Client: The site on this FMN-dependent NADH-azoreductase from Pseudomonadota poses a mixed chemical problem: a strand offering backbone hydrogen bonds, surrounded by greasy side chains and scattered charges. My 63-residue minibinder has to suit them all.

The target sequence: MEDAPLHLSPSHLAVFQGAAPPSAELGQDIAQGGVYIDELFAADLIIIGAPMYNFSIPSQLKGWLDRVLVAGRTFRYTEQGPEGLLPKGKKVFIVSTRGGVYTGNSPVAALDHQEGLLTAALHLIGLSDVTFVRAEGLALGEDAKAAALTQAKLAIGAIAA

The starting binder: QKKKKVFFLKIIVYEKAGKLIILIYFSDEEEDEDDEEEEEEELASELEQKLLSKLKKKAKKKQ

Here is the predicted structure of the unmutated complex.
Amino acid sequence: MEDAPLHLSPSHLAVFQGAAPPSAELGQDIAQGGVYIDELFAADLIIIGAPMYNFSIPSQLKGWLDRVLVAGRTFRYTEQGPEGLLPKGKKVFIVSTRGGVYTGNSPVAALDHQEGLLTAALHLIGLSDVTFVRAEGLALGEDAKAAALTQAKLAIGAIAA
Amino acid sequence: QKKKKVFFLKIIVYEKAGKLIILIYFSDEEEDEDDEEEEEEELASELEQKLLSKLKKKAKKKQ
């Protein structure tokens, strides 16, 4: 079953601004975006797998993000800036995997646009309790891969109960 | 540029003991059997399942 939403398009934006959907397919896709938002309001725990694609997140995950960042539904504008509308107390875990190494003293640390994007998007809608579980260096040989997996599994085991 | 695998975003909503859990992960429906790029997606999914298992056991023990 293919659950990724359609790519956010000018037609989607026009509908969010009050136009009728130009097709039944787009209307159904927009309704699915509403379901994602309802799920976020109800959830206590959110777990997101985020392999790094070209320094960022996969386009399908961005498609989900684009449907849950909705003014008037998950955030609102105030005189002090945007304010998230999701209830407090939800926990987010992001399982981040990457072929290279981007943390520590990595010479390419500035190229990691995955964690900043996810943190900013989730904070915008009120998800501030975000924990990253990282596995890096997965493409740097079997020893590096095994070490990364061991470290990620240890981090999971250490998550306070 | 040749596409090797099609990866699908899967969103699973799981309920246990009155807690609602959203799991977002990637699953492949590949026609090729060897592809090094898939390791990051498969390992993310494996680690997600381990994390989910850890957090489910916590919820069960709250009694």

Consultant: Every structure and binding outcome here is computed, not measured. In the starting model, the binder's second strand pairs with target L45, I47 and G49, while its helix lies across target F93, V95 and I156. Each mutant is compared with the baseline, the best design so far.

Client: How should the binder mutant I22L with E39K rank against the start?

Consultant: Level in predicted binding, so neither is adopted. Binder L22 preserves the strand pairing but loses target A43, and binder K39 gives up a salt bridge to target K145. The effects could be small or could cancel.

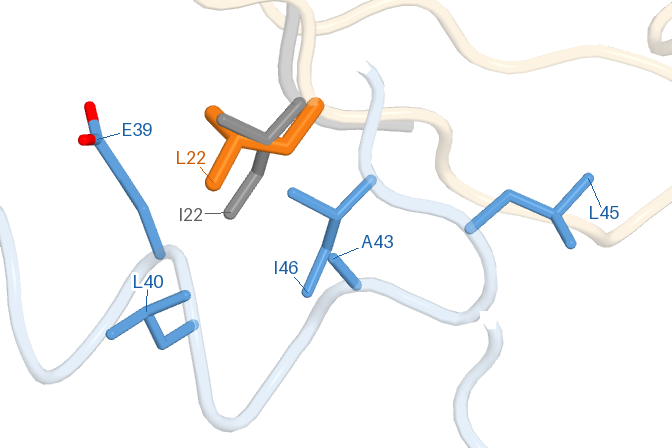
I22L beside target E39, L40, A43 and I46, with the old side chain gray, the new one orange and target residues blue. The close-ups each come from a single predicted structure, whose polar contacts are dashed; a bond that most other predictions lack is treated as absent in the text.

Client: Give me a call on I22L with L23I: keep, cut, or indifferent?

Consultant: Keep both; predicted binding improves. Binder L22 retains target E39, L40, A43 and I46, and I23 still touches target I47. Isoleucine's branched beta carbon suits strands, which may help at 23, but neither substitution is isolated.

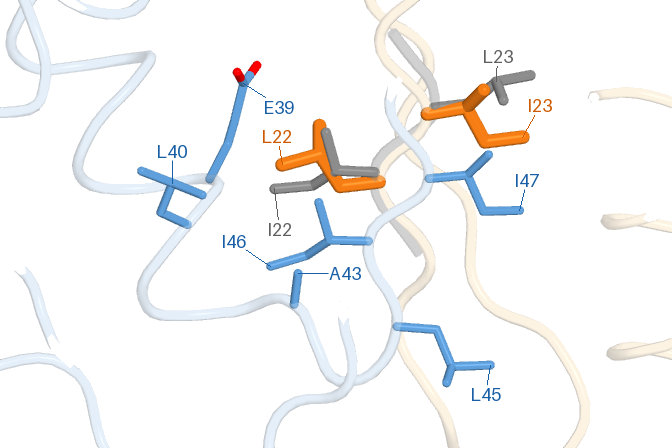
I22L and L23I with target L40, A43, I46 and I47.

Client: Would I23L with I24L bind any differently from the baseline?

Consultant: Yes, more weakly by prediction, and with no reliable pose. Baseline I23 touches target I47, while I24 hydrogen-bonds to the backbone of target I47 and G49 and contacts I48 and W64. Losing two beta-branched residues may loosen the strand.

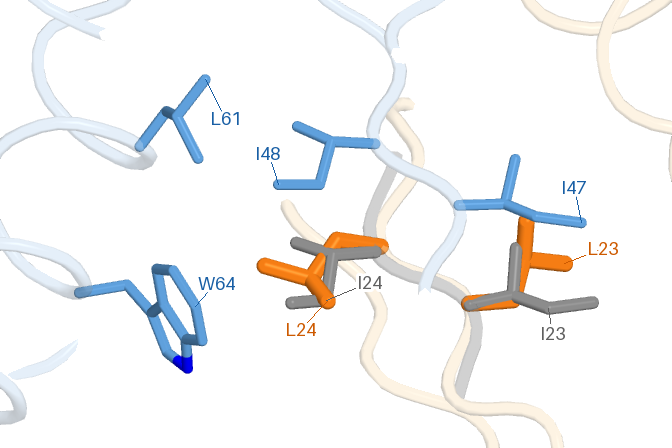
I23L and I24L near target I47, I48 and W64.

Client: Where does L9V with F26Y rank?

Consultant: Below the baseline in predicted binding, with the placement uncertain. Binder L9, on the first strand, had reached target Q60, L61 and W64, and F26 had covered P51, Y53, P58 and Q60. Valine may fall short, or tyrosine's hydroxyl may fit poorly.

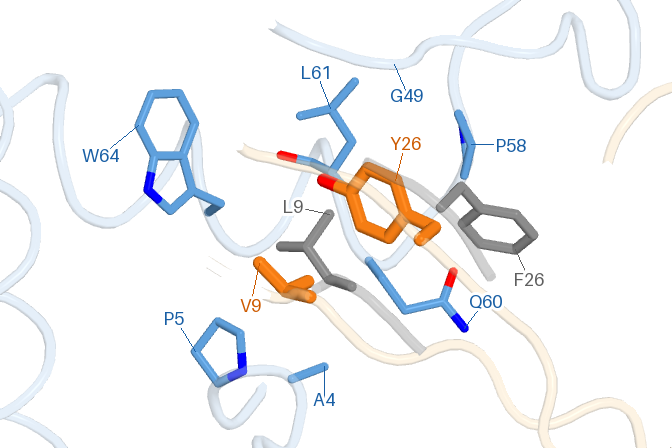
L9V and F26Y near target P58, Q60, L61 and W64.

Client: Keep or cut L43R?

Consultant: Cut; predicted binding worsens and the model finds no convincing pose. This helix leucine sits against target V95, L149, A152 and K153. Arginine probably brings an unwelcome charge into a greasy patch beside a lysine.

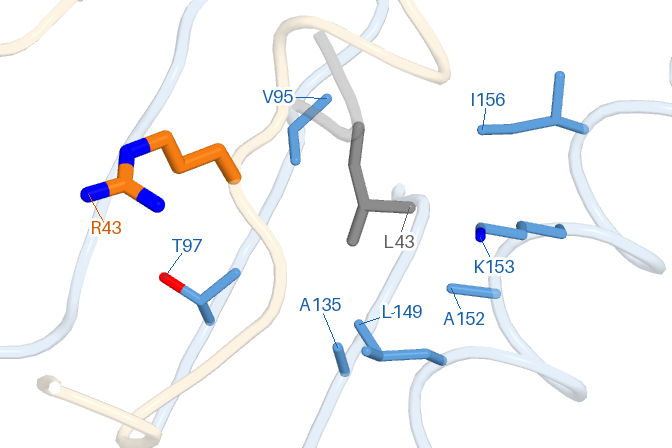
L43R overlaid on the baseline pose, with target V95, L149, A152 and K153.

Client: Would I24F with L47W change binding?

Consultant: Yes, it is predicted to be far weaker, with no dependable pose. Binder I24 had met target I48 and W64, and binder L47 had nestled among target I47, F93 and I156. Either larger ring could overcrowd its site.

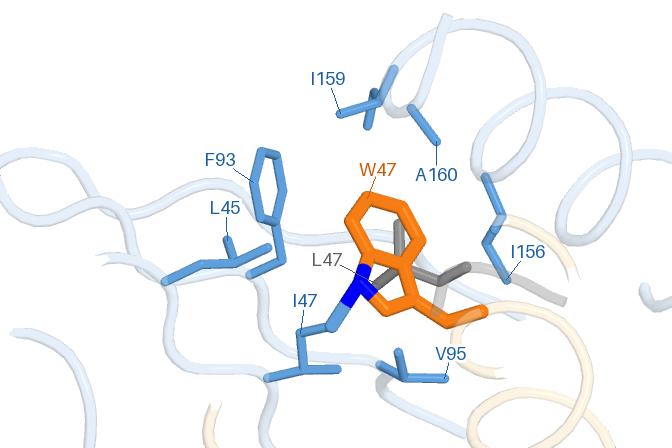
L47W among target I47, F93 and I156.

Client: How should K2N with E40Q rank?

Consultant: Above the baseline in predicted binding, so both carry forward. Binder position 2, in a loop, has no lasting target contact either way. Q40 touches target G49, P51 and T97 just as glutamate did. A neutral amide may be cheaper to bury there, though the pair is not separated.

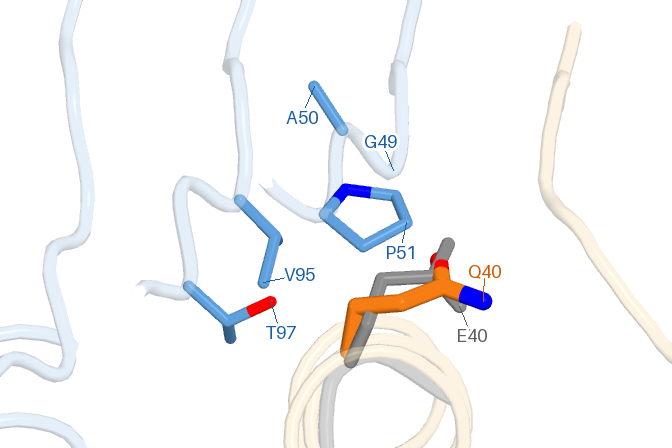
E40Q beside target G49, P51 and T97.

Client: Your call on E36L?

Consultant: Keep; modelled binding improves. This helix position gives up target P51 and G99, including a hydrogen bond to G99, but retains R98 and its backbone bond to T97, and gains L138. Hydrophobic contact with that leucine plausibly outweighs the lost bond. Meanwhile, a salt bridge to target K145 passes from binder D35 to D34.

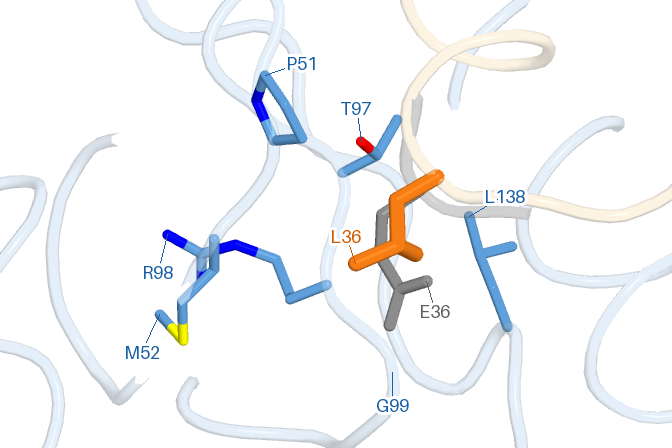
E36L with target T97, R98, G99 and L138.

Client: Would A44V make a difference?

Consultant: Yes, stronger binding is predicted, and it joins the baseline. The helix alanine only grazes target I47 and V95, whereas valine rests against both. Its two extra methyl groups appear to fill a hydrophobic gap.

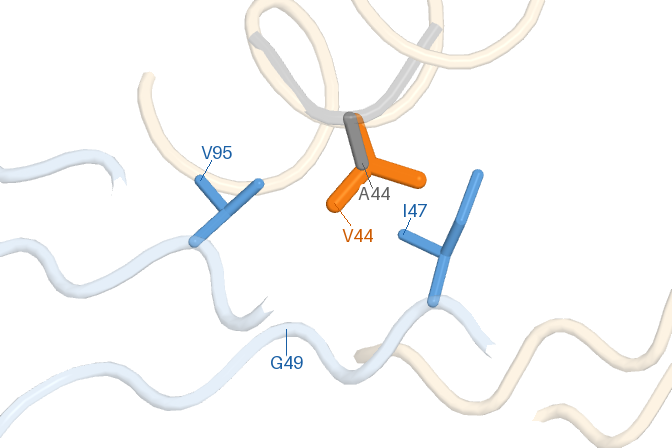
A44V facing target I47 and V95.

Client: How does K19E rank?

Consultant: Level in the prediction, so K19 stays. Both side chains on the second strand touch target D44, and glutamate puts like charges close together. Water may screen the repulsion.

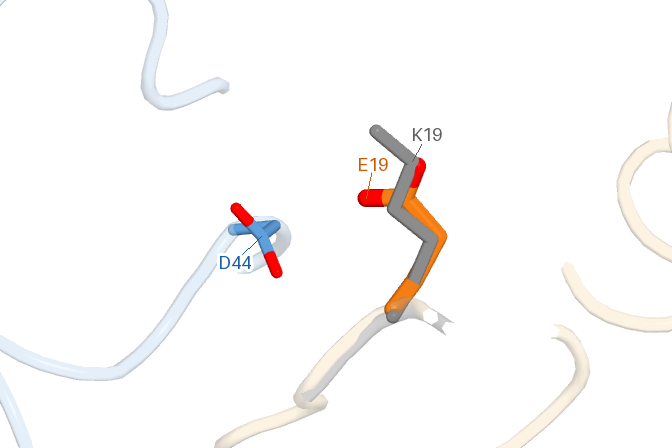
K19E next to target D44.

Client: Keep or cut I11M with L43V?

Consultant: Cut; predicted binding is far worse, and the pose shifts. Binder residue 11 moves from target Y36 to E39, while residue 43 leaves V95, A152 and K153 for T97, L138 and L149. Valine may be too short to hold the helix in place, but methionine could share the blame.

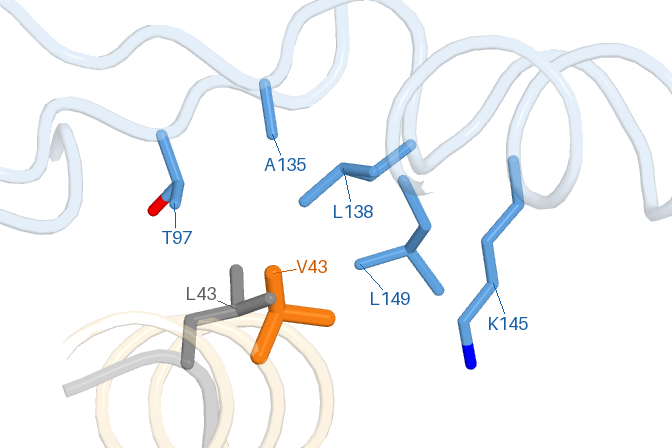
L43V near target T97, L138 and L149, with the old binder overlaid on the new pose.

Client: Would Q40T bind any differently?

Consultant: Essentially no, by prediction, so Q40 stays. Threonine retains target G49 and P51 and hydrogen-bonds to T97, while binder L36 loses its backbone bond to T97. That may be an even trade.

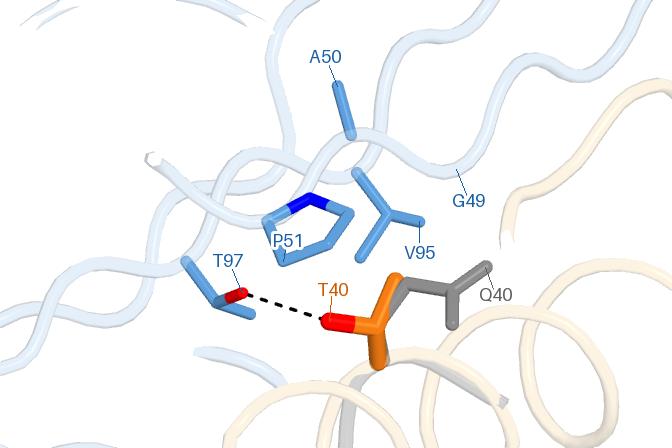
Q40T beside target G49, P51 and T97.

Client: Where should K50R rank?

Consultant: Level in computed binding; lysine stays. The helix lysine bonds to the backbone of target G157, and arginine adds bonds to I156 and I159. These may merely replace bonds to water.

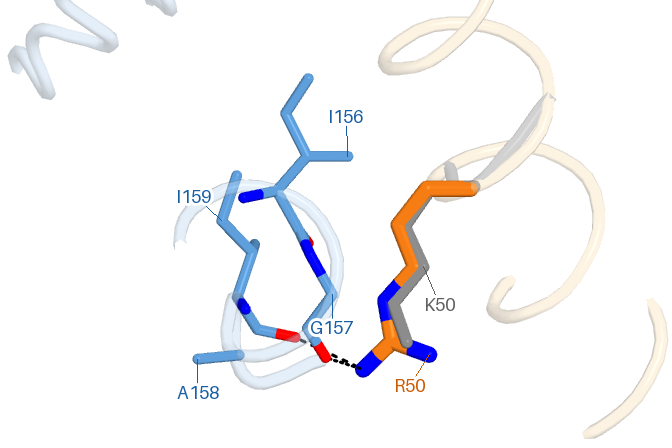
K50R with target I156, G157 and I159.

Client: Your call on L22V?

Consultant: Indifferent; predicted binding is flat, and leucine remains. Valine loses target L40 and I46 but retains E39, A43 and the backbone pairing, which perhaps matters more here.

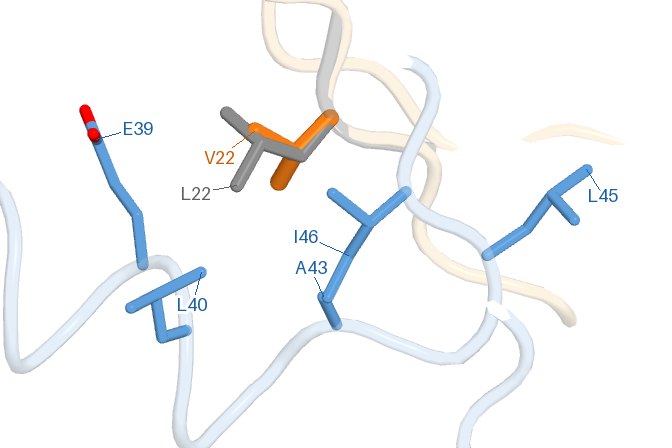
L22V near target E39, L40, A43 and I46.

Client: Would L22M change anything?

Consultant: Essentially nothing in predicted binding, so it is not adopted. Methionine trades target A43 and I46 for W64, with the pairing intact. The site seems to accept several nonaromatic hydrophobic shapes.

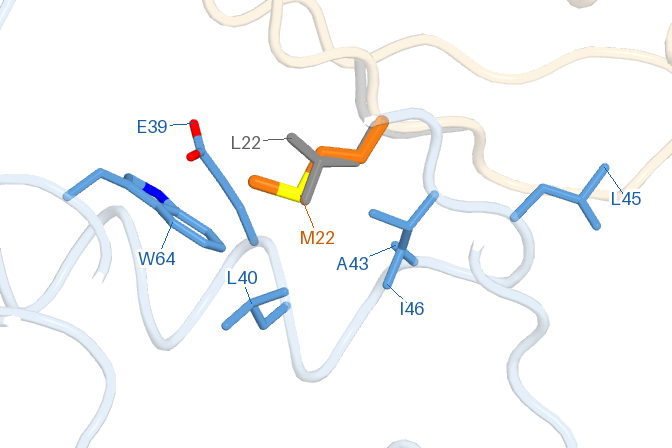
L22M near target L40, A43, I46 and W64.

Client: How should L22Y with L36S rank?

Consultant: Far below the baseline in predicted binding, with a shifted pose. Binder Y22 stays paired and adds hydrogen bonds to target E39 and W64, but S36 loses leucine's hold on T97, R98 and L138. That loss fits the earlier gain from E36L, although tyrosine's bulk may contribute.

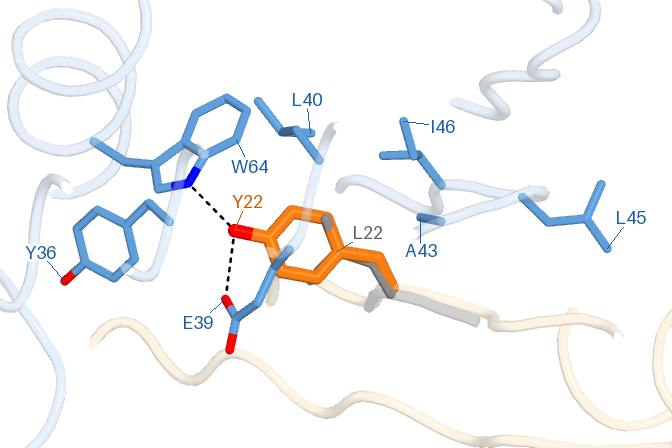
L22Y with target E39, L40, I46 and W64.

Client: Keep or cut L20K?

Consultant: Indifferent; modelled binding is flat, so L20 stays. Lysine preserves the contact with target A42 and the bonds to D44 and L45. Those use the binder's backbone, which probably explains the tolerance.

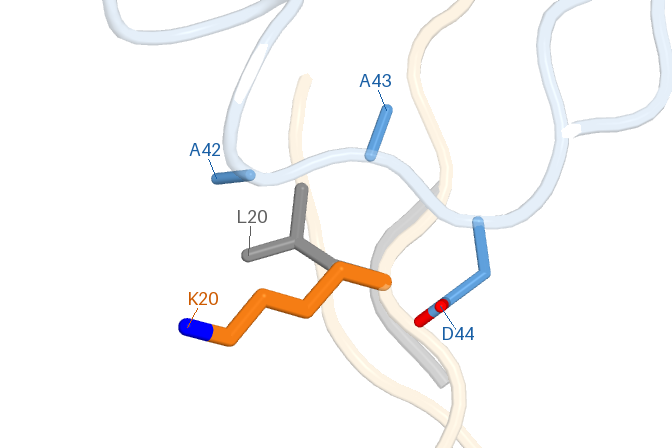
L20K beside target A42, A43 and D44.

Client: Would I11F with D35G bind any differently?

Consultant: Essentially no, in the prediction, so neither is adopted. Binder F11 adds target W64 to its Y36 contact, while binder L22 loses target L40 and A43, perhaps offsetting that. Neither residue at binder position 35 holds a target contact.

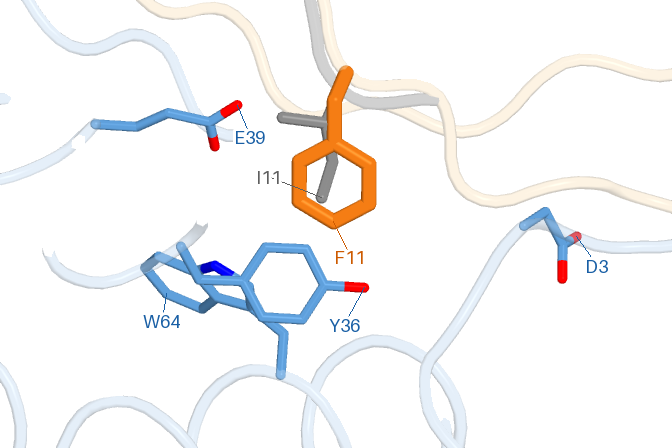
I11F near target Y36 and W64.

Client: Which design comes out best overall?

Consultant: The one carrying K2N, I22L, L23I, E36L, E40Q and A44V. It is predicted to bind far better than the start, with a confidently modelled interface.

Its sequence: QNKKKVFFLKIIVYEKAGKLILIIYFSDEEEDEDDLEEEQEELVSELEQKLLSKLKKKAKKKQ

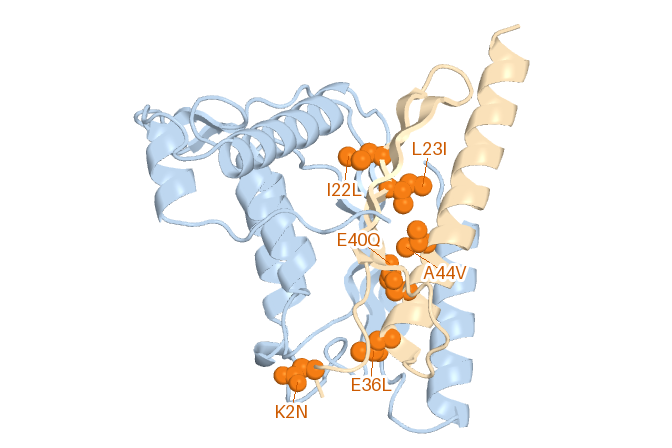
The final complex, with the target pale blue, the binder pale orange and side chains that differ from the start as orange spheres.

Client: What does this target want from a binder?

Consultant: The predictions favor a strand whose residues 20, 22 and 24 pair with the target backbone at D44, L45, I47 and G49. Binder position 22 accepts leucine, valine or methionine, and the best design has isoleucines at 23 and 24, flanked by L9 and F26 over target Q60.

On the helix, they favor fitted hydrophobic side chains: L36 against target L138, V44 against I47 and V95, L43 against V95 and A152, and L47 against F93 and I156. Neutral glutamine or threonine suits binder position 40, while 19, 20 and 50 tolerate the swaps tried.

They argue against arginine at binder position 43 and, on evidence from paired substitutions only, against shrinking 9, 36 or 43, leucine at 24, or large rings at 24 and 47. Extra hydrogen bonds alone bring no predicted gain here; the clearest improvements come from better hydrophobic packing.